The target is a GIY-YIG domain-containing protein: MEEKKETIQKNYTYILKCSDGTLYTGWTNDLTKRLKAHNDGRGARYTKTRRPVALAYYESFCSKEEAMRREYEIKHLTRKEKEKLIQNQKENPA

The starting binder is an antibody Fv: VH: QVQLVQSGAEVKKPGASVKVSCKAFGYTYGYGLIHWVRQAPGQGLEWVGWIRLQYGSTRYAQKFQGRVTMTRDTSISTAYMELSRLRSDDTAVYYCARESGRRIFLFYSWGQGTMVTVSS VL: DIQMTQSPSSVSASVGDRVTIACQASQYVDDEVNWYQQRPGKAPQLLIYKASTLHSGVPSRFSGSGSGTDFTLTINSLQPEDFATYYCQQVYYYPLTFGGGTKLEIK

In silico complex, binder last:
């Protein structure tokens, strides 16, 4: 019968560095589109007044459920813990 | 940075099961998947599946669905792959490999491999 | 499953030579192709991801190109340590699949 190939759906949890130095955490299925939306003022209320924003960190997932779960976890981290994630990723570029 | 150390070689009879371990040092950084890949003697590489060590979620290649179980013990940062109803064509080196968590499906670090021999 | 067809299956070459290895996907896989090097008795090591991006620490004599279905790994000015088996891998569809490998041997 039919062998259906399942395309891998990419989902992301990310941290943005805002213009005021604060950090914003979100999830998306398209990082490029989401970053553009934030900088166009269509992303979130928090980031609209803190533009421009830059992508500081992201993690990739194969399900939106995992990305949303990770978003929740990261949102509840301290600033220091978020900075550790960001620094560790800079030191591990792959 | 992440180092993967696997359990030792196994010799099994057809019909038995084998459970291979993969300890991930430094896993708490990056939150990537642990993949399992096998290589029969003199042959190429074959993806078996992945497990997210943090959450325990899994995905298996359809070929192994029903015979493979991937589990983990987060207290010791260890992933396991169990393959049941072994047959001679399951003879292979079984590798675990980790991705960084940032870029999807880059097998950045690999374990040393575990030889599993299935012979009657 | 997506078949990744590598050619040639083996090649003999000398130190200093330029070698090109091809990989063809049976269906469109965008640029979601990685390349690995495997030395005898060792685990594979990542060389290239996203078709053309060199992994950190990989010598610049390695390069990759392609998108869609046709991909190429090129090694300029072969060194003794480059004699190994090379695998492409697509990561666009489940299951993830590797090419059959290309064994690069010293002439």
């Amino acid at each position: 019968m039919e062998e259906k190939k399942e395309t891998i759906q990419k989902n992301y949890t990310y941290i943005l560095k805002c213009s005021d130095g604060t950090l914003y955490t979100g999830w998306t299925n398209d990082l490029t589109k989401r970053l553009k939306a934030h900088n166009d003022g269509r992303g979130a209320r928090y980031t609209k007044t803190r533009r421009p924003v830059a992508l500081a960190y992201y993690e990739s997932f194969c399900s939106k459920e995992e990305a949303m779960r990770r978003e929740y976890e990261i949102k509840h981290l301290t600033r220091k813990e978020k900075e550790k994630l960001i620094q560790n990723q800079k030191e591990n570029p792959a | 940075q992440v180092q993967l150390v696997q359990s030792g070689a196994e010799v099994k009879k057809p019909g038995a099961s084998v459970k291979v371990s993969c300890k991930a040092f430094g896993y708490t950084y990056g939150y990537g998947l642990i993949h399992w890949v096998r290589q029969a003697p003199g042959q190429g590489l074959e993806w078996v599946g992945w497990i997210r060590l943090q959450y325990g979620s899994t995905r298996y290649a359809q070929k192994f669905q029903g015979r493979v179980t991937m589990t983990r013990d987060t207290s010791i940062s260890t992933a396991y792959m169990e393959l049941s109803r072994l047959r001679s064509d399951d003879t292979a080196v079984y590798y675990c490999a980790r991705e960084s968590g940032r870029r999807i499906f880059l097998f950045y670090s690999w374990g040393q491999g575990t030889m599993v021999t299935v012979s009657s | 499953d997506i078949q990744m067809t590598q050619s040639p299956s083996s090649v003999s070459a000398s130190v200093g030579d330029r070698v090109t290895i091809a990989c063809q996907a049976s269906q469109y896989v965008d640029d979601e192709v990685n390349w690995y090097q495997q030395r005898p008795g060792k685990a594979p090591q990542l060389l290239i991801y996203k078709a053309s991006t060199l992994h950190s620490g990989v010598p610049s004599r390695f390069s990759g190109s392609g998108s869609g279905t046709d991909f190429t790994l090129t090694i300029n000015s072969l060194q003794p340590e480059d004699f190994a088996t090379y695998y492409c891998q697509q990561v666009y569809y489940y299951p993830l699949t590797f090419g059959g490998g290309t064994k690069l041997e010293i002439k």

Numbering runs sequentially along each chain and follows no antibody scheme. Every structure and binding outcome here is a computer prediction, and none is measured.

The site spans target strand residues Y58 to F61 and neighbouring C62, a charged helix from E66 to E73, an N-terminal loop around K5 to K10, and the C-terminal stretch from N88 to A94. Heavy CDR3 hydrogen-bonds to the strand and reaches the C-terminus, while heavy CDR2 meets the helix. Light CDR3 pairs its backbone with the N-terminal loop.

## Variant 1

Heavy R102T/light H55Y is predicted to be neutral, so the start remains the running best. Like arginine, threonine at heavy 102 in CDR3 rests against target Y58 and Q89 and keeps a backbone hydrogen bond to target S60. The long, charged side chain therefore seems dispensable. Light 55, in CDR2, only grazes target A94 either way, and heavy Y31 gains a hydrogen bond to target R70.

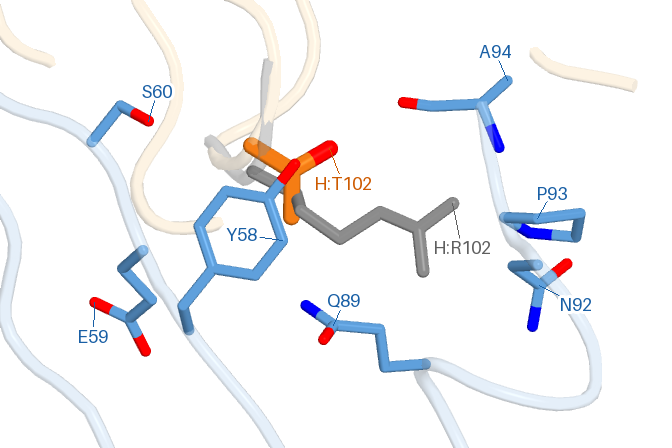
Heavy R102T near target Y58, S60 and Q89, with the old side chain gray, the new one orange and target residues blue. Throughout, dashed lines are the polar contacts of just the one model drawn; only those that persist from model to model count as bonds in the text.

## Variant 2

Light E32Q/H55W/Y93K leaves predicted binding about the same and is not kept. Light Q32, in CDR1, gives up the salt bridge to target K10. Light K93, in CDR3, loses target K5 but retains E6 and T7, while the larger light W55 now lies against target A94. These changes may each be minor, or they may cancel.

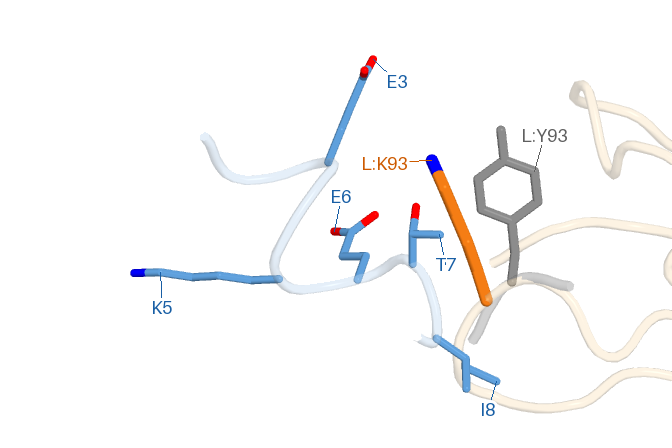
Light Y93K beside target K5, E6 and T7.

## Variant 3

Heavy Y29S/light Y92L is expected to help and becomes the running best. Serine at heavy 29, in CDR1, drops the tyrosine's contact with target N88. Light L92 does what tyrosine did, touching target T7 and pairing backbones with target I8. Heavy I104 gains contact with target C62, but the contacts do not clearly explain the improvement, and neither replacement can be credited alone.

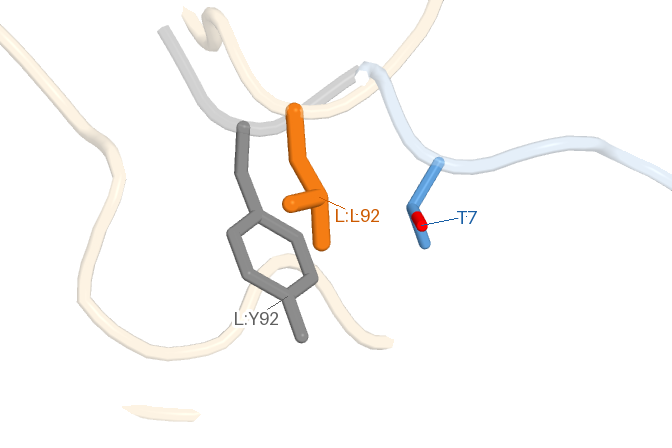
Light Y92L next to target T7.

## Variant 4

With heavy Y31N/Y55A/Y108V, predicted binding is much weaker, and the variant is dropped. Heavy Y55, in CDR2, lies across target E66, R69 and E73 and hydrogen-bonds to E73, whereas alanine holds none of them. Heavy V108 loses target A94, and heavy N31 only brushes target E59, where the ring sat. Removing so much aromatic surface probably explains the fall, though each tyrosine's share is unresolved.

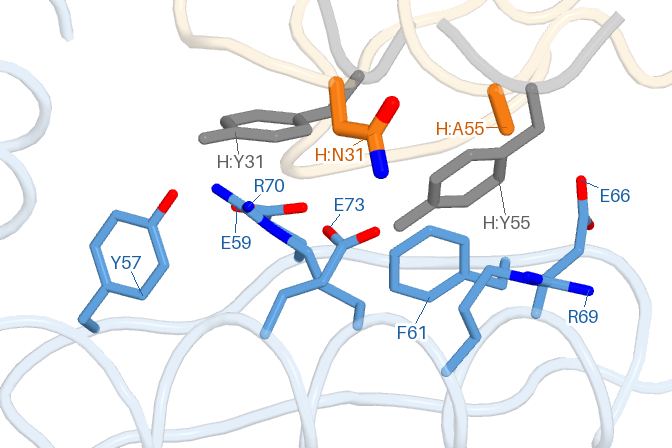
Heavy Y55A/Y31N with target E59, E66, R69 and E73.

## Variant 5

Heavy R102M/light Y94I is predicted to be deleterious and is set aside. Heavy M102 keeps target Y58, Q89 and S60, exchanging A94 for P93. Light I94 still touches target I8 and makes a backbone hydrogen bond with target E6. Little is lost locally, so the cost may lie elsewhere: heavy I104 leaves target F61 and C62, and heavy R52 fits less closely against target E66.

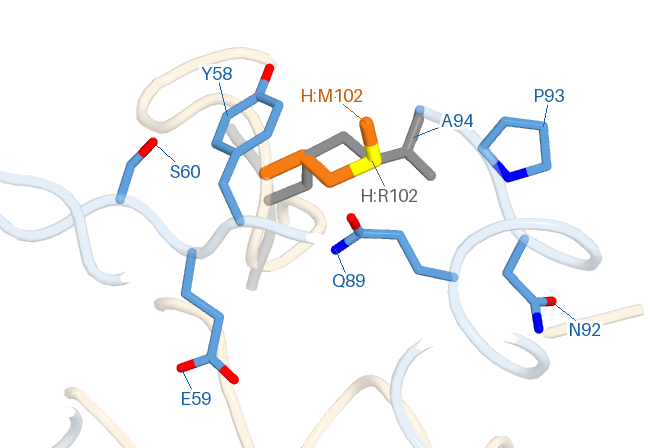
Heavy R102M among target Y58, Q89, P93 and A94.

## Variant 6

Heavy R102G/light E32G is expected to hurt badly, and the running best stands. Heavy G102 keeps the backbone bond to target S60 but has no side chain for target Y58, Q89 and A94. Light G32 loses the salt bridge to target K10, and heavy I104 slips off target K10, F61 and C62. Since variant 2 tolerates losing that bridge, lost packing and glycine's flexibility are the likelier causes.

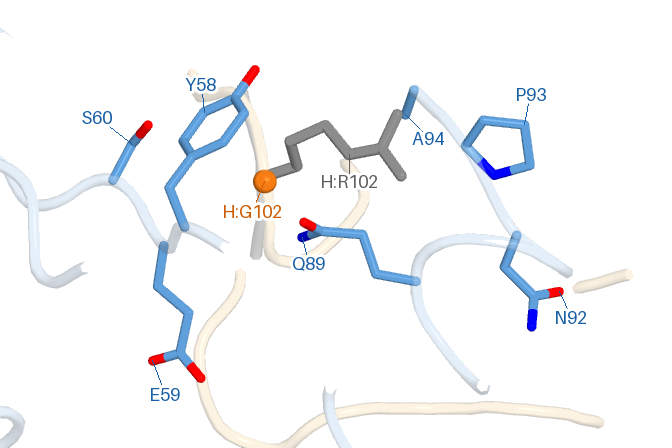
Heavy R102G with target Y58, S60, Q89 and A94.

## Variant 7

Heavy R102T/heavy I104P/light L92Q is predicted to be severely damaging and is discarded. Heavy T102 holds target Y58 and S60 but not Q89 or A94. Heavy P104 retains only target S60, losing K10, F61 and C62, and light Q92 leaves target T7. Heavy R102T is tolerated in variant 1, so suspicion falls on proline, whose constrained backbone could reshape CDR3, although it is not tested alone.

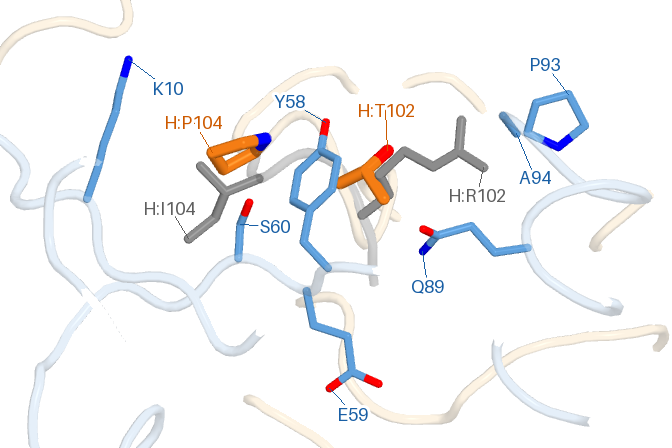
Heavy R102T/I104P near target K10, Y58, S60 and Q89.

## Variant 8

Heavy Y31N/I104E is predicted to be tolerated, without displacing the running best. Heavy N31 hydrogen-bonds to target E59 in place of the ring contact. Heavy E104 sheds the isoleucine's packing and only skims target K10, forming no salt bridge. Unless the new bond compensates, that packing is dispensable. This suggests that loop shape matters more in variants 5 to 7, and that heavy Y31N is not the main problem in variant 4.

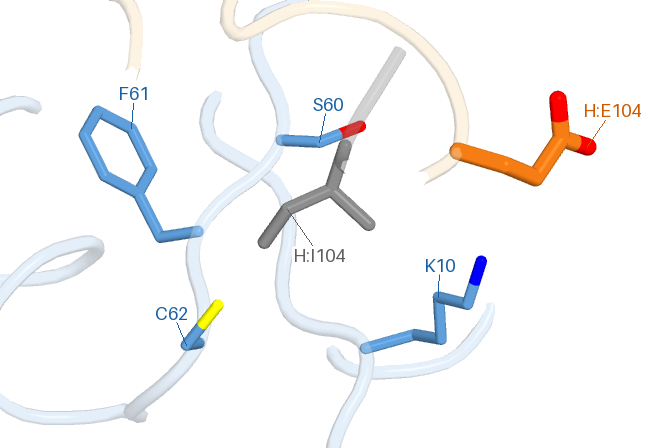
Heavy I104E beside target K10, S60, F61 and C62.

## Variant 9

For heavy R102Q/F105M, predicted binding is stronger, and both replacements carry forward. Heavy Q102 preserves the arginine's contacts and adds hydrogen bonds to target Q89 and the backbone of target A94. An amide can both donate and accept, which plausibly suits this polar corner. Heavy M105 stays on target I8 but leaves C62, and light L96 also settles against target I8. The two effects cannot be separated.

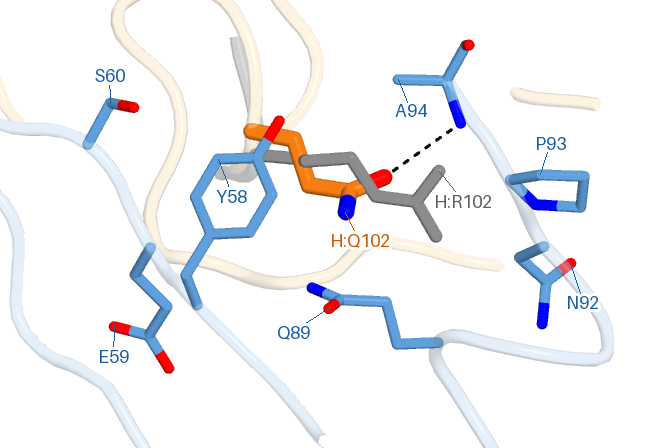
Heavy R102Q among target Y58, S60, Q89 and A94.

## Variant 10

Heavy G101R/Q102G is expected to hurt and is not adopted. Heavy R101 takes over the contacts with target Y58 and Q89 and hydrogen-bonds to Y58. Heavy G102, however, loses the glutamine's bonds to target S60, Q89 and A94. Covering the same surface from next door apparently does not make up for those bonds, or for a more flexible backbone at heavy 102.

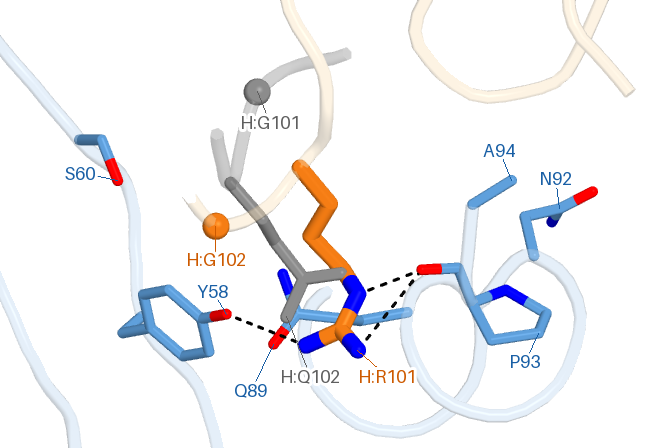
Heavy G101R/Q102G with target Y58, S60, Q89 and A94.

## Variant 11

Light L92W/Y93D weakens predicted binding, leaving the running best unchanged. Light W92 keeps the backbone pairing with target I8 and adds contact with T7. Light D93 hydrogen-bonds to target T7 and trades K5 for E6, while light L96 loses target I8. That lost hydrophobic contact, or an acid placed beside target E6, may outweigh the new bonds.

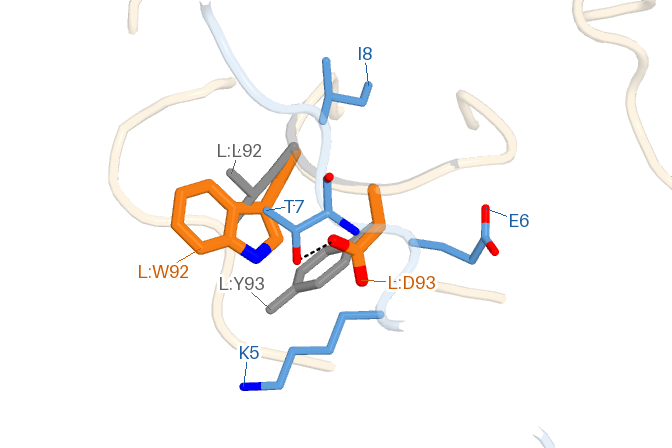
Light L92W/Y93D along target K5, E6, T7 and I8.

## Variant 12

Heavy Y55R/light L92H/light Y94R is predicted to be strongly deleterious and goes no further. Heavy R55 loses target E66 and E73 and puts a positive charge against target R69. Heavy S57 also loses its bond to target E66. Light H92 and R94 keep their backbone pairing, and light R94 gains a salt bridge to target E6. The disruption at the helix therefore looks the likelier cause.

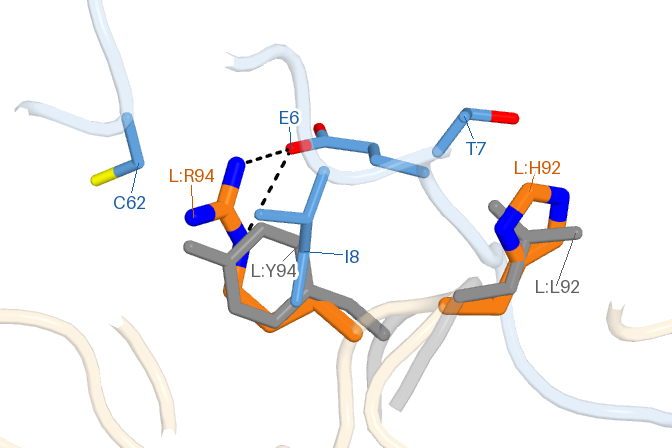
Light L92H/Y94R near target E6, T7, I8 and C62.

## Variant 13

Heavy Y31D/Y55D makes predicted binding far weaker and is rejected. Heavy D31 gives up the tyrosine's contacts with target E59 and R70. Heavy D55 forms a salt bridge with target R69, but sits near the like-charged target E66 and loses E73. Because this helix presents both signs, either charge at heavy 55 seems to meet a repelling neighbour while forfeiting the ring's broad contact.

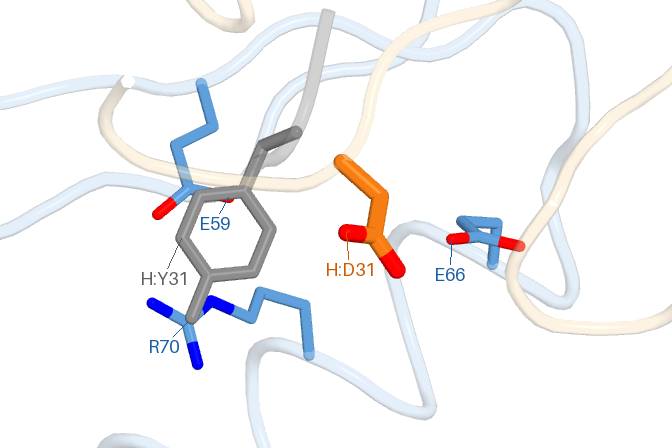
Heavy Y31D with target E59, E66 and R70.

## Variant 14

Heavy L33D/heavy Y55T/light L96Y is expected to hurt greatly and is not kept. In the running best, heavy L33 in CDR1 lightly touches target C62, heavy Y55 covers the helix, and light L96 meets target I8. The variant cannot be placed reliably on the target, so its contacts are unknown. The result fits the other losses of heavy Y55, though either accompanying replacement could contribute.

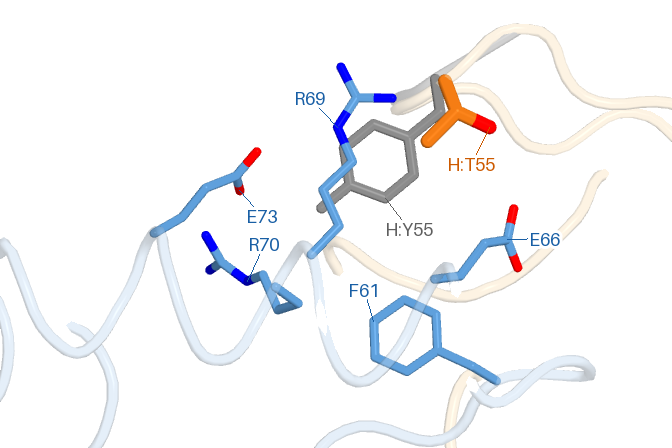
Heavy Y55T, laid onto the earlier design's pose, near target E66, R69 and E73.

## Variant 15

Heavy G101L/heavy I104V/light L96P is predicted to be advantageous and becomes the running best. Heavy L101 keeps the backbone pairing with target S60. Heavy V104 fits against target S60, F61 and C62, whereas isoleucine in the preceding best meets only S60. Light P96 stays on target I8. Heavy S100 gains a bond to the target A94 backbone, while heavy CDR1 loses some contact. A better-seated heavy CDR3 is a plausible reason, but no replacement is isolated.

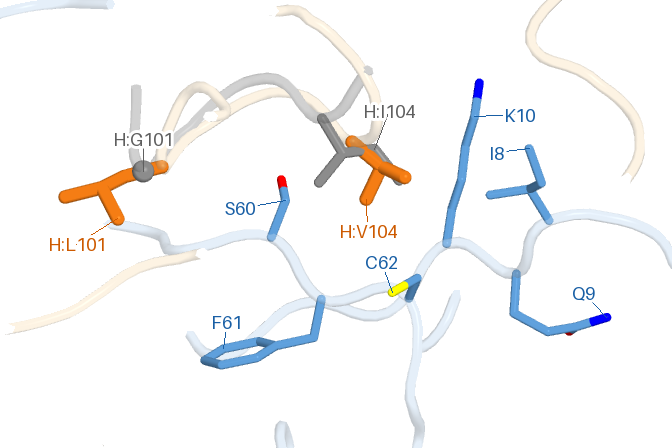
Heavy G101L/I104V beside target S60, F61 and C62.

## Variant 16

Heavy R52I/S100Y is predicted to be highly damaging and is dropped. Heavy I52, in CDR2, still touches target E66 but loses the arginine's salt bridge to it, along with contact with target F61. Heavy Y100 remains against target A94 without the serine's hydrogen bond. Both positions keep contact but lose a polar interaction, which probably accounts for the decline.

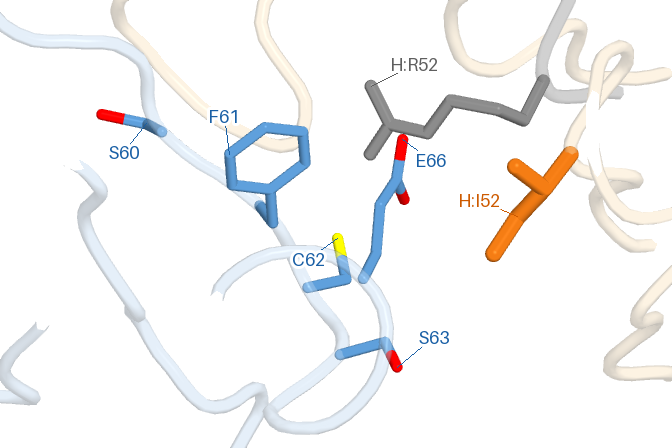
Heavy R52I near target F61, C62 and E66.

## The overall best

Variant 15 is the overall best, with predicted binding much stronger than that of the start and a confidently modelled interface. It carries heavy Y29S/G101L/R102Q/I104V/F105M and light Y92L/L96P.

Its sequence is: VH: QVQLVQSGAEVKKPGASVKVSCKAFGYTSGYGLIHWVRQAPGQGLEWVGWIRLQYGSTRYAQKFQGRVTMTRDTSISTAYMELSRLRSDDTAVYYCARESLQRVMLFYSWGQGTMVTVSS VL: DIQMTQSPSSVSASVGDRVTIACQASQYVDDEVNWYQQRPGKAPQLLIYKASTLHSGVPSRFSGSGSGTDFTLTINSLQPEDFATYYCQQVLYYPPTFGGGTKLEIK

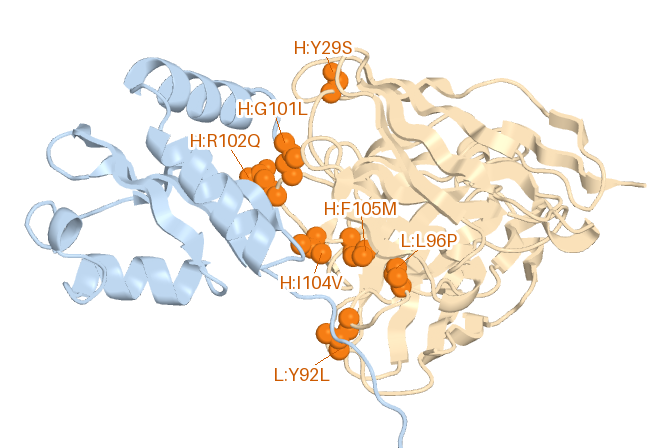
The final complex, with the target pale blue, the binder pale orange and side chains that differ from the start as orange spheres.

## What this target wants

At the charged helix, the predictions favor a neutral aromatic ring with a hydrogen-bonding tip, as heavy Y55 provides, alongside heavy R52 paired with target E66. Every variant replacing either residue fares far worse, although each carries other replacements too.

At the strand and C-terminus, they favor heavy CDR3 backbone bonds to target S60, supported by uncharged polar side chains: heavy S100 for target A94, and heavy Q102 for target Q89 and A94. The best design has aliphatic residues at heavy 101 and 104, though the latter position also tolerates glutamate in one variant.

At the N-terminal loop, they favor backbone pairing through light 92 and 94, tyrosines at light 93 and 94, and nonpolar heavy M105 and light P96 around target I8.

The predictions argue against small or charged residues at heavy 55, glycine at heavy 102 and probably proline at heavy 104. They also caution against trading an interface tyrosine for a new salt bridge or hydrogen bond, which never improves predicted binding in these variants.